The target was the flagellar protein FliS from Azospirillaceae.

Target sequence: MPSNPYSKATGAYRSANLTLPPVRGIAALLERCQQHAAAASRHAGEGSFDLYAREIDAAINILTGLSLYVGAYLPAPDAQGWQQMLSGLIMALGRSAAGQDVAQRVRACHDRIASLRLLWIKLAGFDRQEPPPLYPVPRRPLLAGDRHG

Starting design, a 68-residue minibinder: WNYREVLRAAVEIDRLVEAIVRGRGREEAVRAIYEILKRFGKDSAEILLEFARPFLSEEEYEYLRRAV

Backbone model:
Amino acid sequence: MPSNPYSKATGAYRSANLTLPPVRGIAALLERCQQHAAAASRHAGEGSFDLYAREIDAAINILTGLSLYVGAYLPAPDAQGWQQMLSGLIMALGRSAAGQDVAQRVRACHDRIASLRLLWIKLAGFDRQEPPPLYPVPRRPLLAGDRHG
Amino acid sequence: WNYREVLRAAVEIDRLVEAIVRGRGREEAVRAIYEILKRFGKDSAEILLEFARPFLSEEEYEYLRRAV
């Protein structure tokens, strides 16, 4: 146990308070995820299930990364709600082949992903005008999209 | 504005959208979304309404726009 948590916490907060999470990176990942879901729906409609499966896997990988990312970014109650939401979507994508009308089931997932992307795009628009943090923020998470700028 | 509150509300709305999609308690879910939107200013409420938009009928969308 730290014997002086305020001293350590102050140092960590000072190091972490320079940036907020890059919401634009999240929106870009959701855009790619949406593209994979759209492609999977097309492939399922054409009967090209090898290609469908590859696109589903790609979409799930993105959502899995986002789930881990929100666990690093948000306070635990908020993170938990988002992780549950993303897990439901991951499961829906993974189970889309388990019934009839696979293309439609994937399209439903696509629409949910598109709604998530739109949410994060609008948040990214407000991020440019967001006031500075009042207090130390969590360490800036590493997100795959950050490398693209 | 605090986008954490928007993100938290999005989780609430996602659960209500699931009820809408299944058709169980659809009217109650739409009314619950209305009350969520009322908690926010216009910009945040618009973001949250557009988040739910793909799952709403035109009538439900117009109803919810009254909260924005």
């Amino acid at each position: 146990m730290p014997s002086n948590p305020y001293s350590k916490a102050t140092g960590a907060y000072r190091s972490a308070n320079l940036t907020l999470p890059p919401v634009r990176g999240i929106a870009a990942l959701l855009e790619r995820c949406q593209q994979h879901a759209a492609a999977a729906s097309r492939h399922a409609g054409e009967g090209s299930f090898d290609l469908y499966a590859r696109e589903i896997d790609a979409a799930i990988n993105i959502l899995t990364g986002l789930s881990l990312y929100v666990g690093a970014y948000l306070p635990a109650p908020d993170a938990q709600g988002w992780q549950q939401m993303l897990s439901g979507l991951i499961m829906a994508l993974g189970r889309s082949a388990a019934g009839q009308d696979v293309a439609q089931r994937v399209r439903a997932c696509h629409d949910r992903i598109a709604s998530l992307r739109l949410l994060w795009i609008k948040l990214a628009g407000f991020d440019r005008q967001e006031p500075p943090p009042l207090y130390p923020v969590p360490r800036r998470p590493l997100l795959a999209g950050d490398r693209h700028g | 504005w605090n986008y954490r509150e928007v993100l938290r509300a999005a989780v609430e709305i996602d659960r209500l959208v699931e009820a809408i999609v299944r058709g169980r308690g659809r009217e109650e879910a739409v009314r619950a979304i209305y009350e969520i939107l009322k908690r926010f200013g216009k910009d945040s409420a618009e973001i949250l309404l557009e988040f739910a938009r793909p799952f709403l009928s035109e009538e439900e969308y117009e109803y919810l726009r009254r909260a924005v």

The site was mostly helical, comprising target residues from L74 to G88 and from A108 to D127, and faced binder helices 1 and 3. All structures and binding effects were computed, and none was measured. Each variant was compared with the template, the best design up to that point.

## Variant 1

The L7->F, V11->M, E50->R and F55->Y variant looked like a large step backward in predicted binding. Binder L7 had packed against target L74, W82, W120 and L123, V11 against G81 and W82, and F55 against D111 and R112. E50 had no stable contact. No reliable pose emerged, so crowding by the larger side chains was only a possibility.

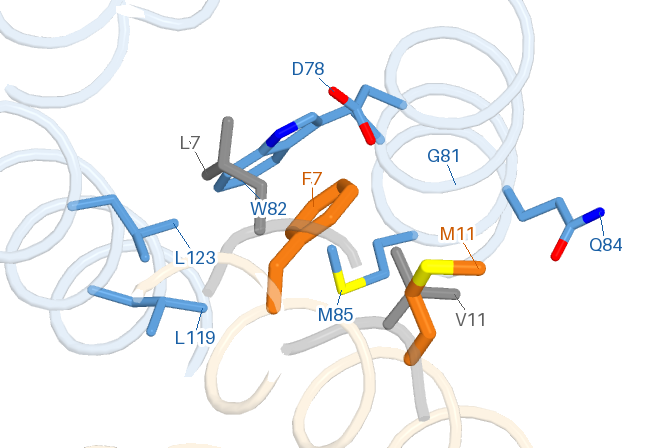
L7->F and V11->M near target G81, W82 and L123, with old side chains gray, new ones orange and target residues blue. The close-ups each come from a single predicted structure, whose polar contacts are dashed; the description keeps to bonds found in a majority of the models.

## Variant 2

Predicted binding of the L7->F, R8->F, V11->A and F55->Y variant was severely impaired. The complex could not be modelled reliably. Replacing R8 removed the charge that had paired with target D78. Shrinking V11 fared no better than enlarging it, although the shared swaps at 7 and 55 could have accounted for both results.

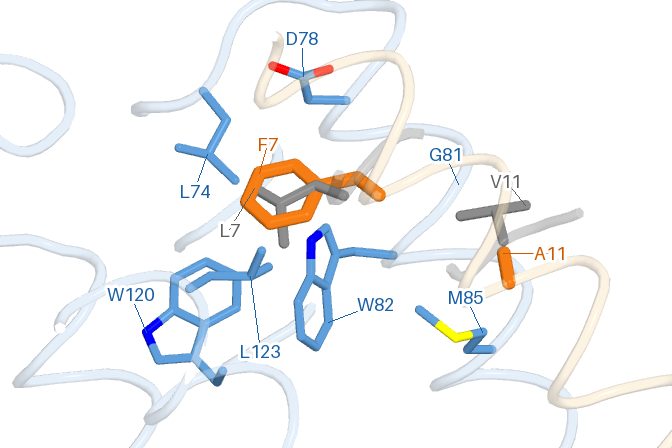
L7->F and V11->A near target G81, W82 and W120.

## Variant 3

With I47->V and F51->Y in place, the binder was predicted to underperform the template. V47 still met target K122 and F126 and added L119. Y51 kept the contacts with S115 and L116 but lost L119. Its hydroxyl may have suited this leucine-rich surface poorly.

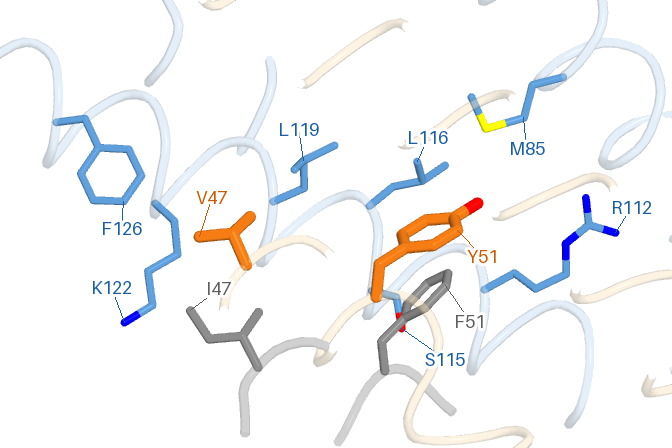
F51->Y and I47->V near target L116, L119 and F126.

## Variant 4

The V6->F, A10->V, D43->E and I47->P variant looked like a step backward in the predictions. F6 gained target L119, V10 packed against W82, M85 and L119, and E43 stayed on F126. However, P47 lost F126, and binder F55 lost D111. Proline may have distorted helix 3, outweighing the added packing.

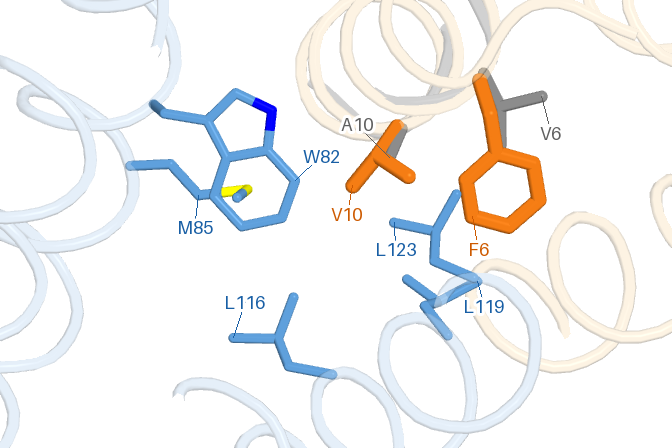
A10->V and V6->F near target W82, L119 and L123.

## Variant 5

Modelled binding of the L7->A and A10->S variant was greatly impaired. No dependable pose was obtained. Alanine removed most of the side chain lying against target W82 and W120, while serine put a polar group near W82 and L119. Either could have weakened this hydrophobic patch.

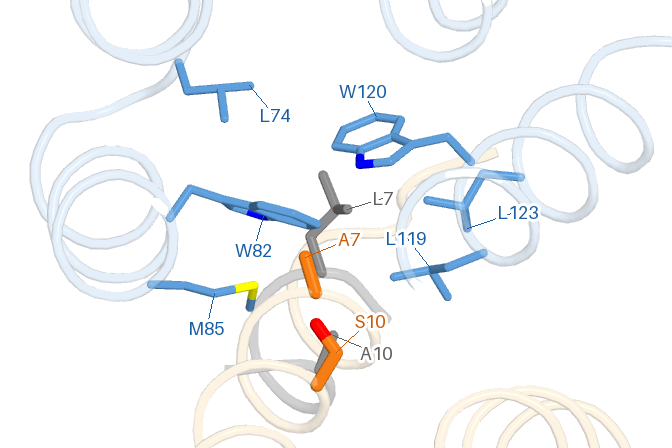
L7->A and A10->S near target W82, L119 and W120.

## Variant 6

With W1->Q, N2->S, D43->E and S44->G in place, the binder was predicted to outperform the template. Q1 gave up the tryptophan's packing on target L123 and F126. S2 and G44 only grazed F126, and E43 packed there as D43 had. These contacts did not explain the gain. All four swaps were carried forward.

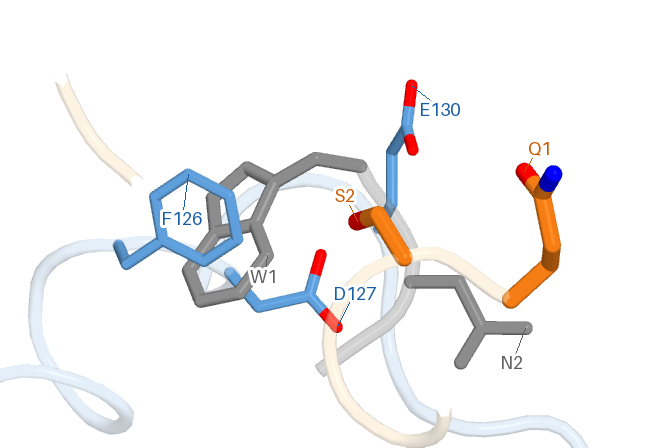
W1->Q and N2->S near target F126 and D127, with the old binder overlaid on the new pose.

## Variant 7

The A10->M and E18->Q variant looked like a major setback for predicted binding. Binder A10 had rested on target L119, and E18 had lain just within reach of R112. Methionine may have been too bulky, or the lost negative charge may have mattered. Without a reliable pose, neither idea could be checked.

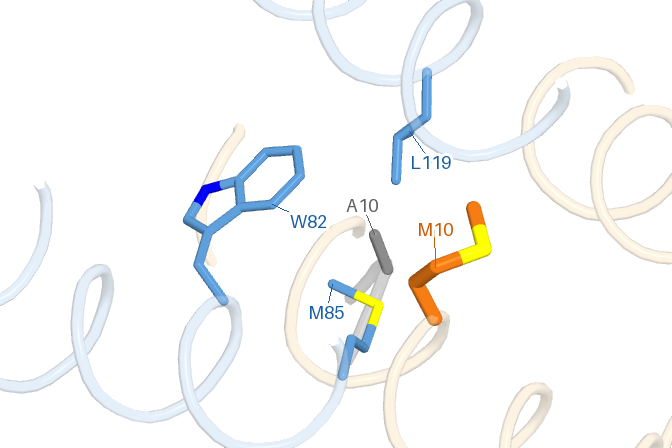
A10->M near target W82, M85 and L119.

## Variant 8

Computed binding of the Y3->L and D14->L variant was sharply impaired. Binder Y3 had packed on and hydrogen-bonded to target Y73, while D14 had packed on M85 and formed a salt bridge with R112. Leucine could supply neither polar interaction, which may explain why no convincing pose was found.

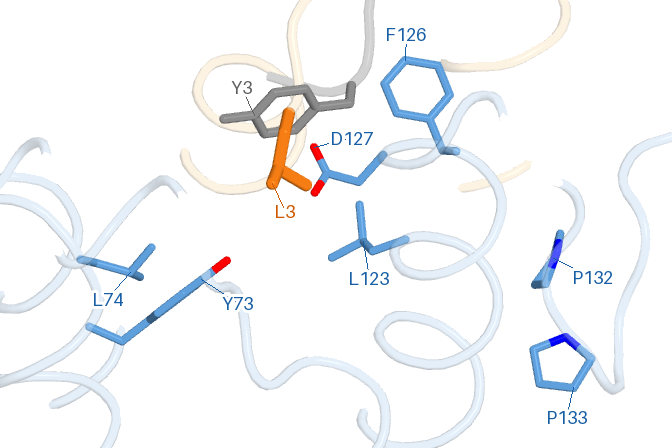
Y3->L near target Y73, L74 and L123.

## Variant 9

With R15->E and F51->A in place, the binder fell short of the template in the predictions. E15 lost the hydrogen bond to target Q84. A51 made a backbone hydrogen bond with S115 and still touched L119, but no longer packed on S115 or L116, probably leaving that surface poorly filled.

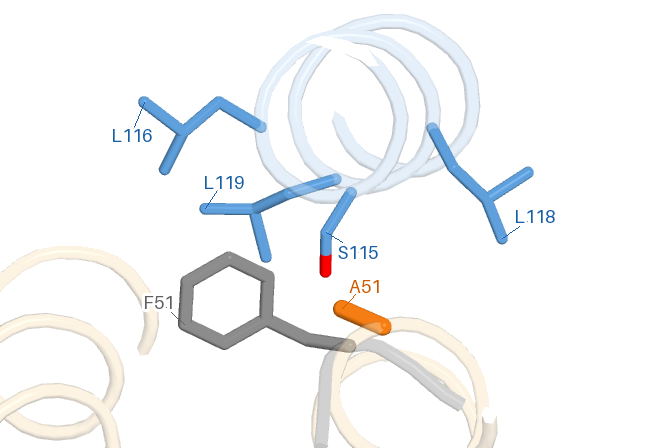
F51->A near target S115, L116 and L119.

## Variant 10

The R4->A and D14->Y variant looked like a step down in predicted binding. A4 lost the arginine's packing on target P75 and its salt bridge with D78. Y14 packed on M85 and R112 but had no charge to pair with the latter. Packing apparently did not make up for the lost ion pairs.

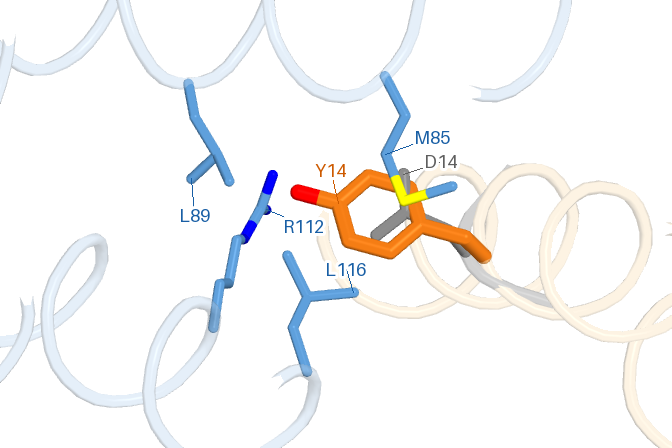
D14->Y near target M85 and R112.

## Variant 11

Predicted binding of the R4->E, A10->V, R15->M and E43->Y variant was heavily impaired. The pose shifted. V10 added packing on target W82, and Y43 hydrogen-bonded to the backbone of K122. However, M15 lost Q84, and E4 replaced the salt bridge to D78 with a like charge, a plausible source of repulsion.

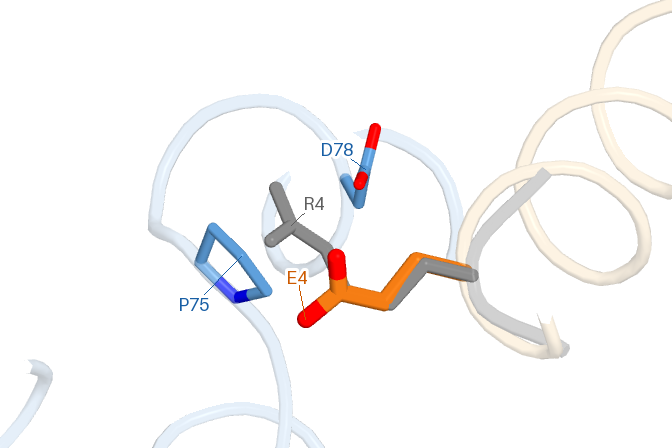
R4->E near target P75 and D78, with the old binder overlaid on the new pose.

## Variant 12

With A9->G and V21->I in place, the binder was predicted to outperform the template by a wide margin. Position 9 made no stable contact before or after, whereas the longer I21 newly packed on target R112. The pose also shifted: binder Y3 lost its hydrogen bond to Y73, formed one to W82 and packed on D78 and L123, while R4 left P75 and L7 left L74. This reseating may have mattered as much as the isoleucine contact. Both swaps entered the template.

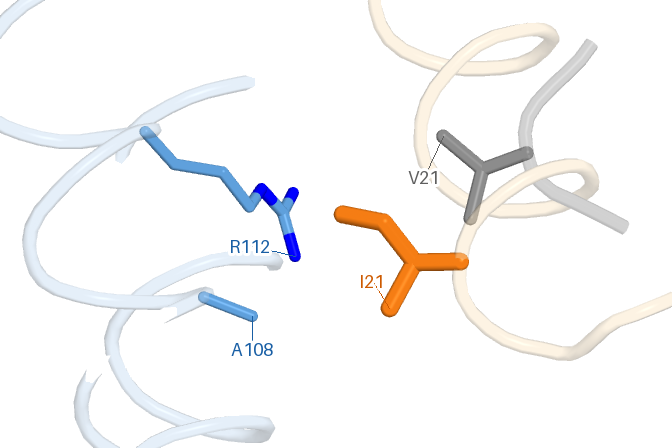
V21->I near target A108 and R112.

## Variant 13

The R4->P, E18->R, I21->L and F55->T variant looked like a large step backward in modelled binding. L21 still packed on target R112, but P4 lost the salt bridge to D78, and R18 lost the one to R112, placing a positive charge beside it. T55 lost D111 and R112. Binder Y3 also gave up D78 and W82. Any of these losses could have contributed.

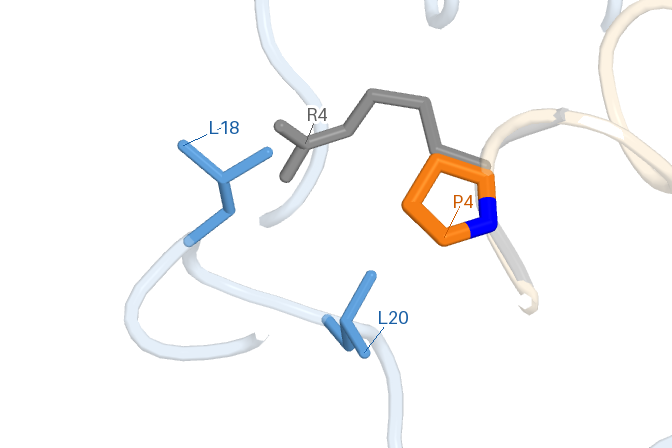
R4->P near target L18 and L20, with the old binder overlaid on the new pose.

## Variant 14

Expected binding of the Q1->N and E18->N variant was greatly impaired. Position 1 lost only a marginal contact with target F126. N18 hydrogen-bonded to R112 in place of the salt bridge, again suggesting that charge mattered there. Binder Y3 lost D78 and W82, while R4 and L7 returned to P75 and L74.

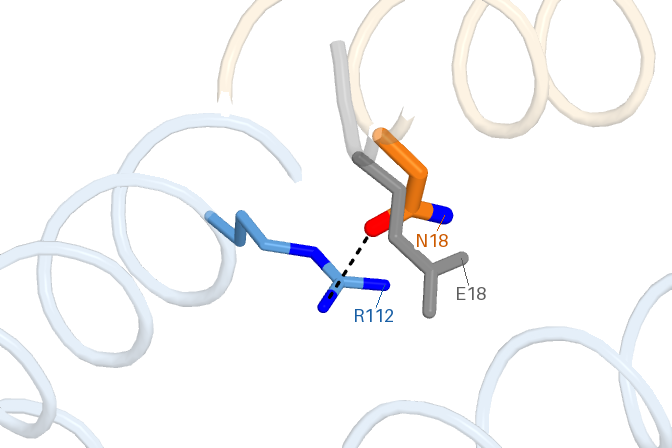
E18->N beside target R112.

## Variant 15

With V6->L and P54->H in place, the binder was predicted to fall far behind the template. L6 packed on target L123 and F126 as valine had, and position 54 remained peripheral, so the local contacts explained little. Binder Y3, R4 and L7 rearranged as in variant 14, suggesting that the seating of helix 1 was easily disturbed.

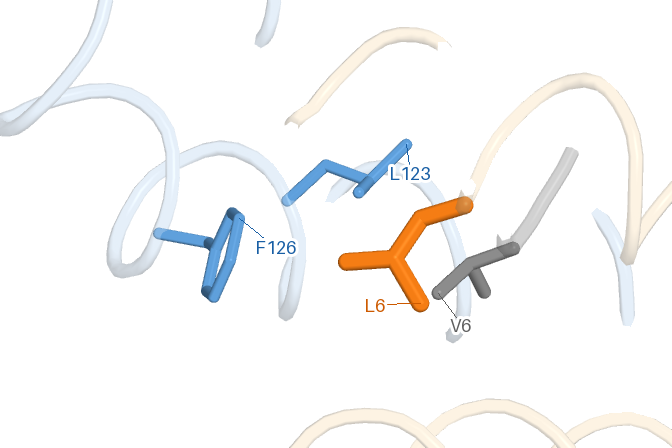
V6->L near target L123 and F126.

## Variant 16

The R8->Q and A29->S variant looked like an improvement in predicted binding. Binder R8 had already lost its early salt bridge with target D78, and neither position 8 nor position 29, in helix 2, made a stable contact before or after. The contacts left the gain unexplained. Both swaps were retained.

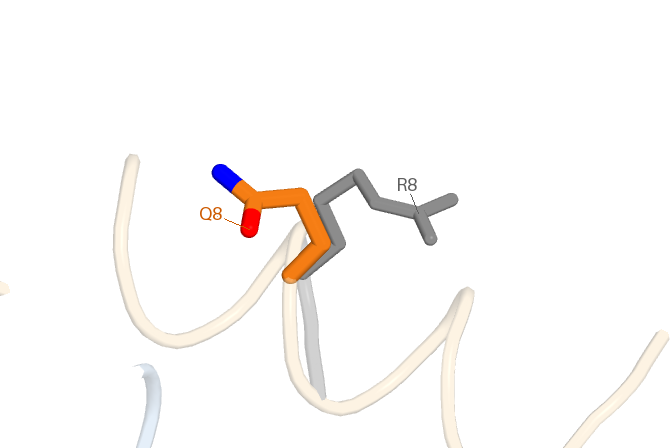
R8->Q, with no target residue close enough to be drawn.

## Final design

Variant 16 was the best overall, with a confidently modelled interface and far better predicted binding than the start. It combined the swaps of variants 6, 12 and 16.

Final sequence: QSYREVLQGAVEIDRLVEAIIRGRGREESVRAIYEILKRFGKEGAEILLEFARPFLSEEEYEYLRRAV

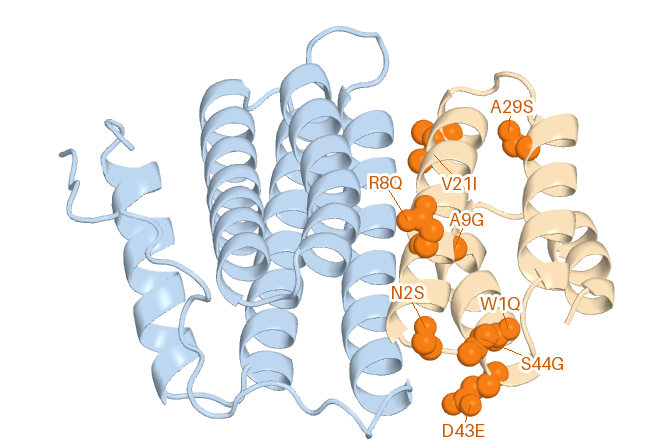
The final complex, with the target pale blue, the binder pale orange and side chains differing from the start as orange spheres.

Because swaps were always made in groups, preferences at single positions remained inferences. The predictions favored a hydrophobic face on binder helix 1, with V6 on target L123 and F126, L7 on W82 and L123, a small A10 on L119, and V11 on G81 and M85. Tyrosine at 3 was favored when seated to hydrogen-bond with W82. On helix 3, they favored I47 against K122 and F126, F51 across M85, L116 and L119, and F55 against D111 and R112.

Around this core, the predictions favored complementary polar groups: R4 paired with target D78, R15 hydrogen-bonded to Q84, and acidic D14 and E18 paired with R112, on which I21 also packed. They disfavored variants that neutralized or reversed these charges, resized positions 7 or 10, replaced the phenylalanines, or introduced proline into the contacting helices.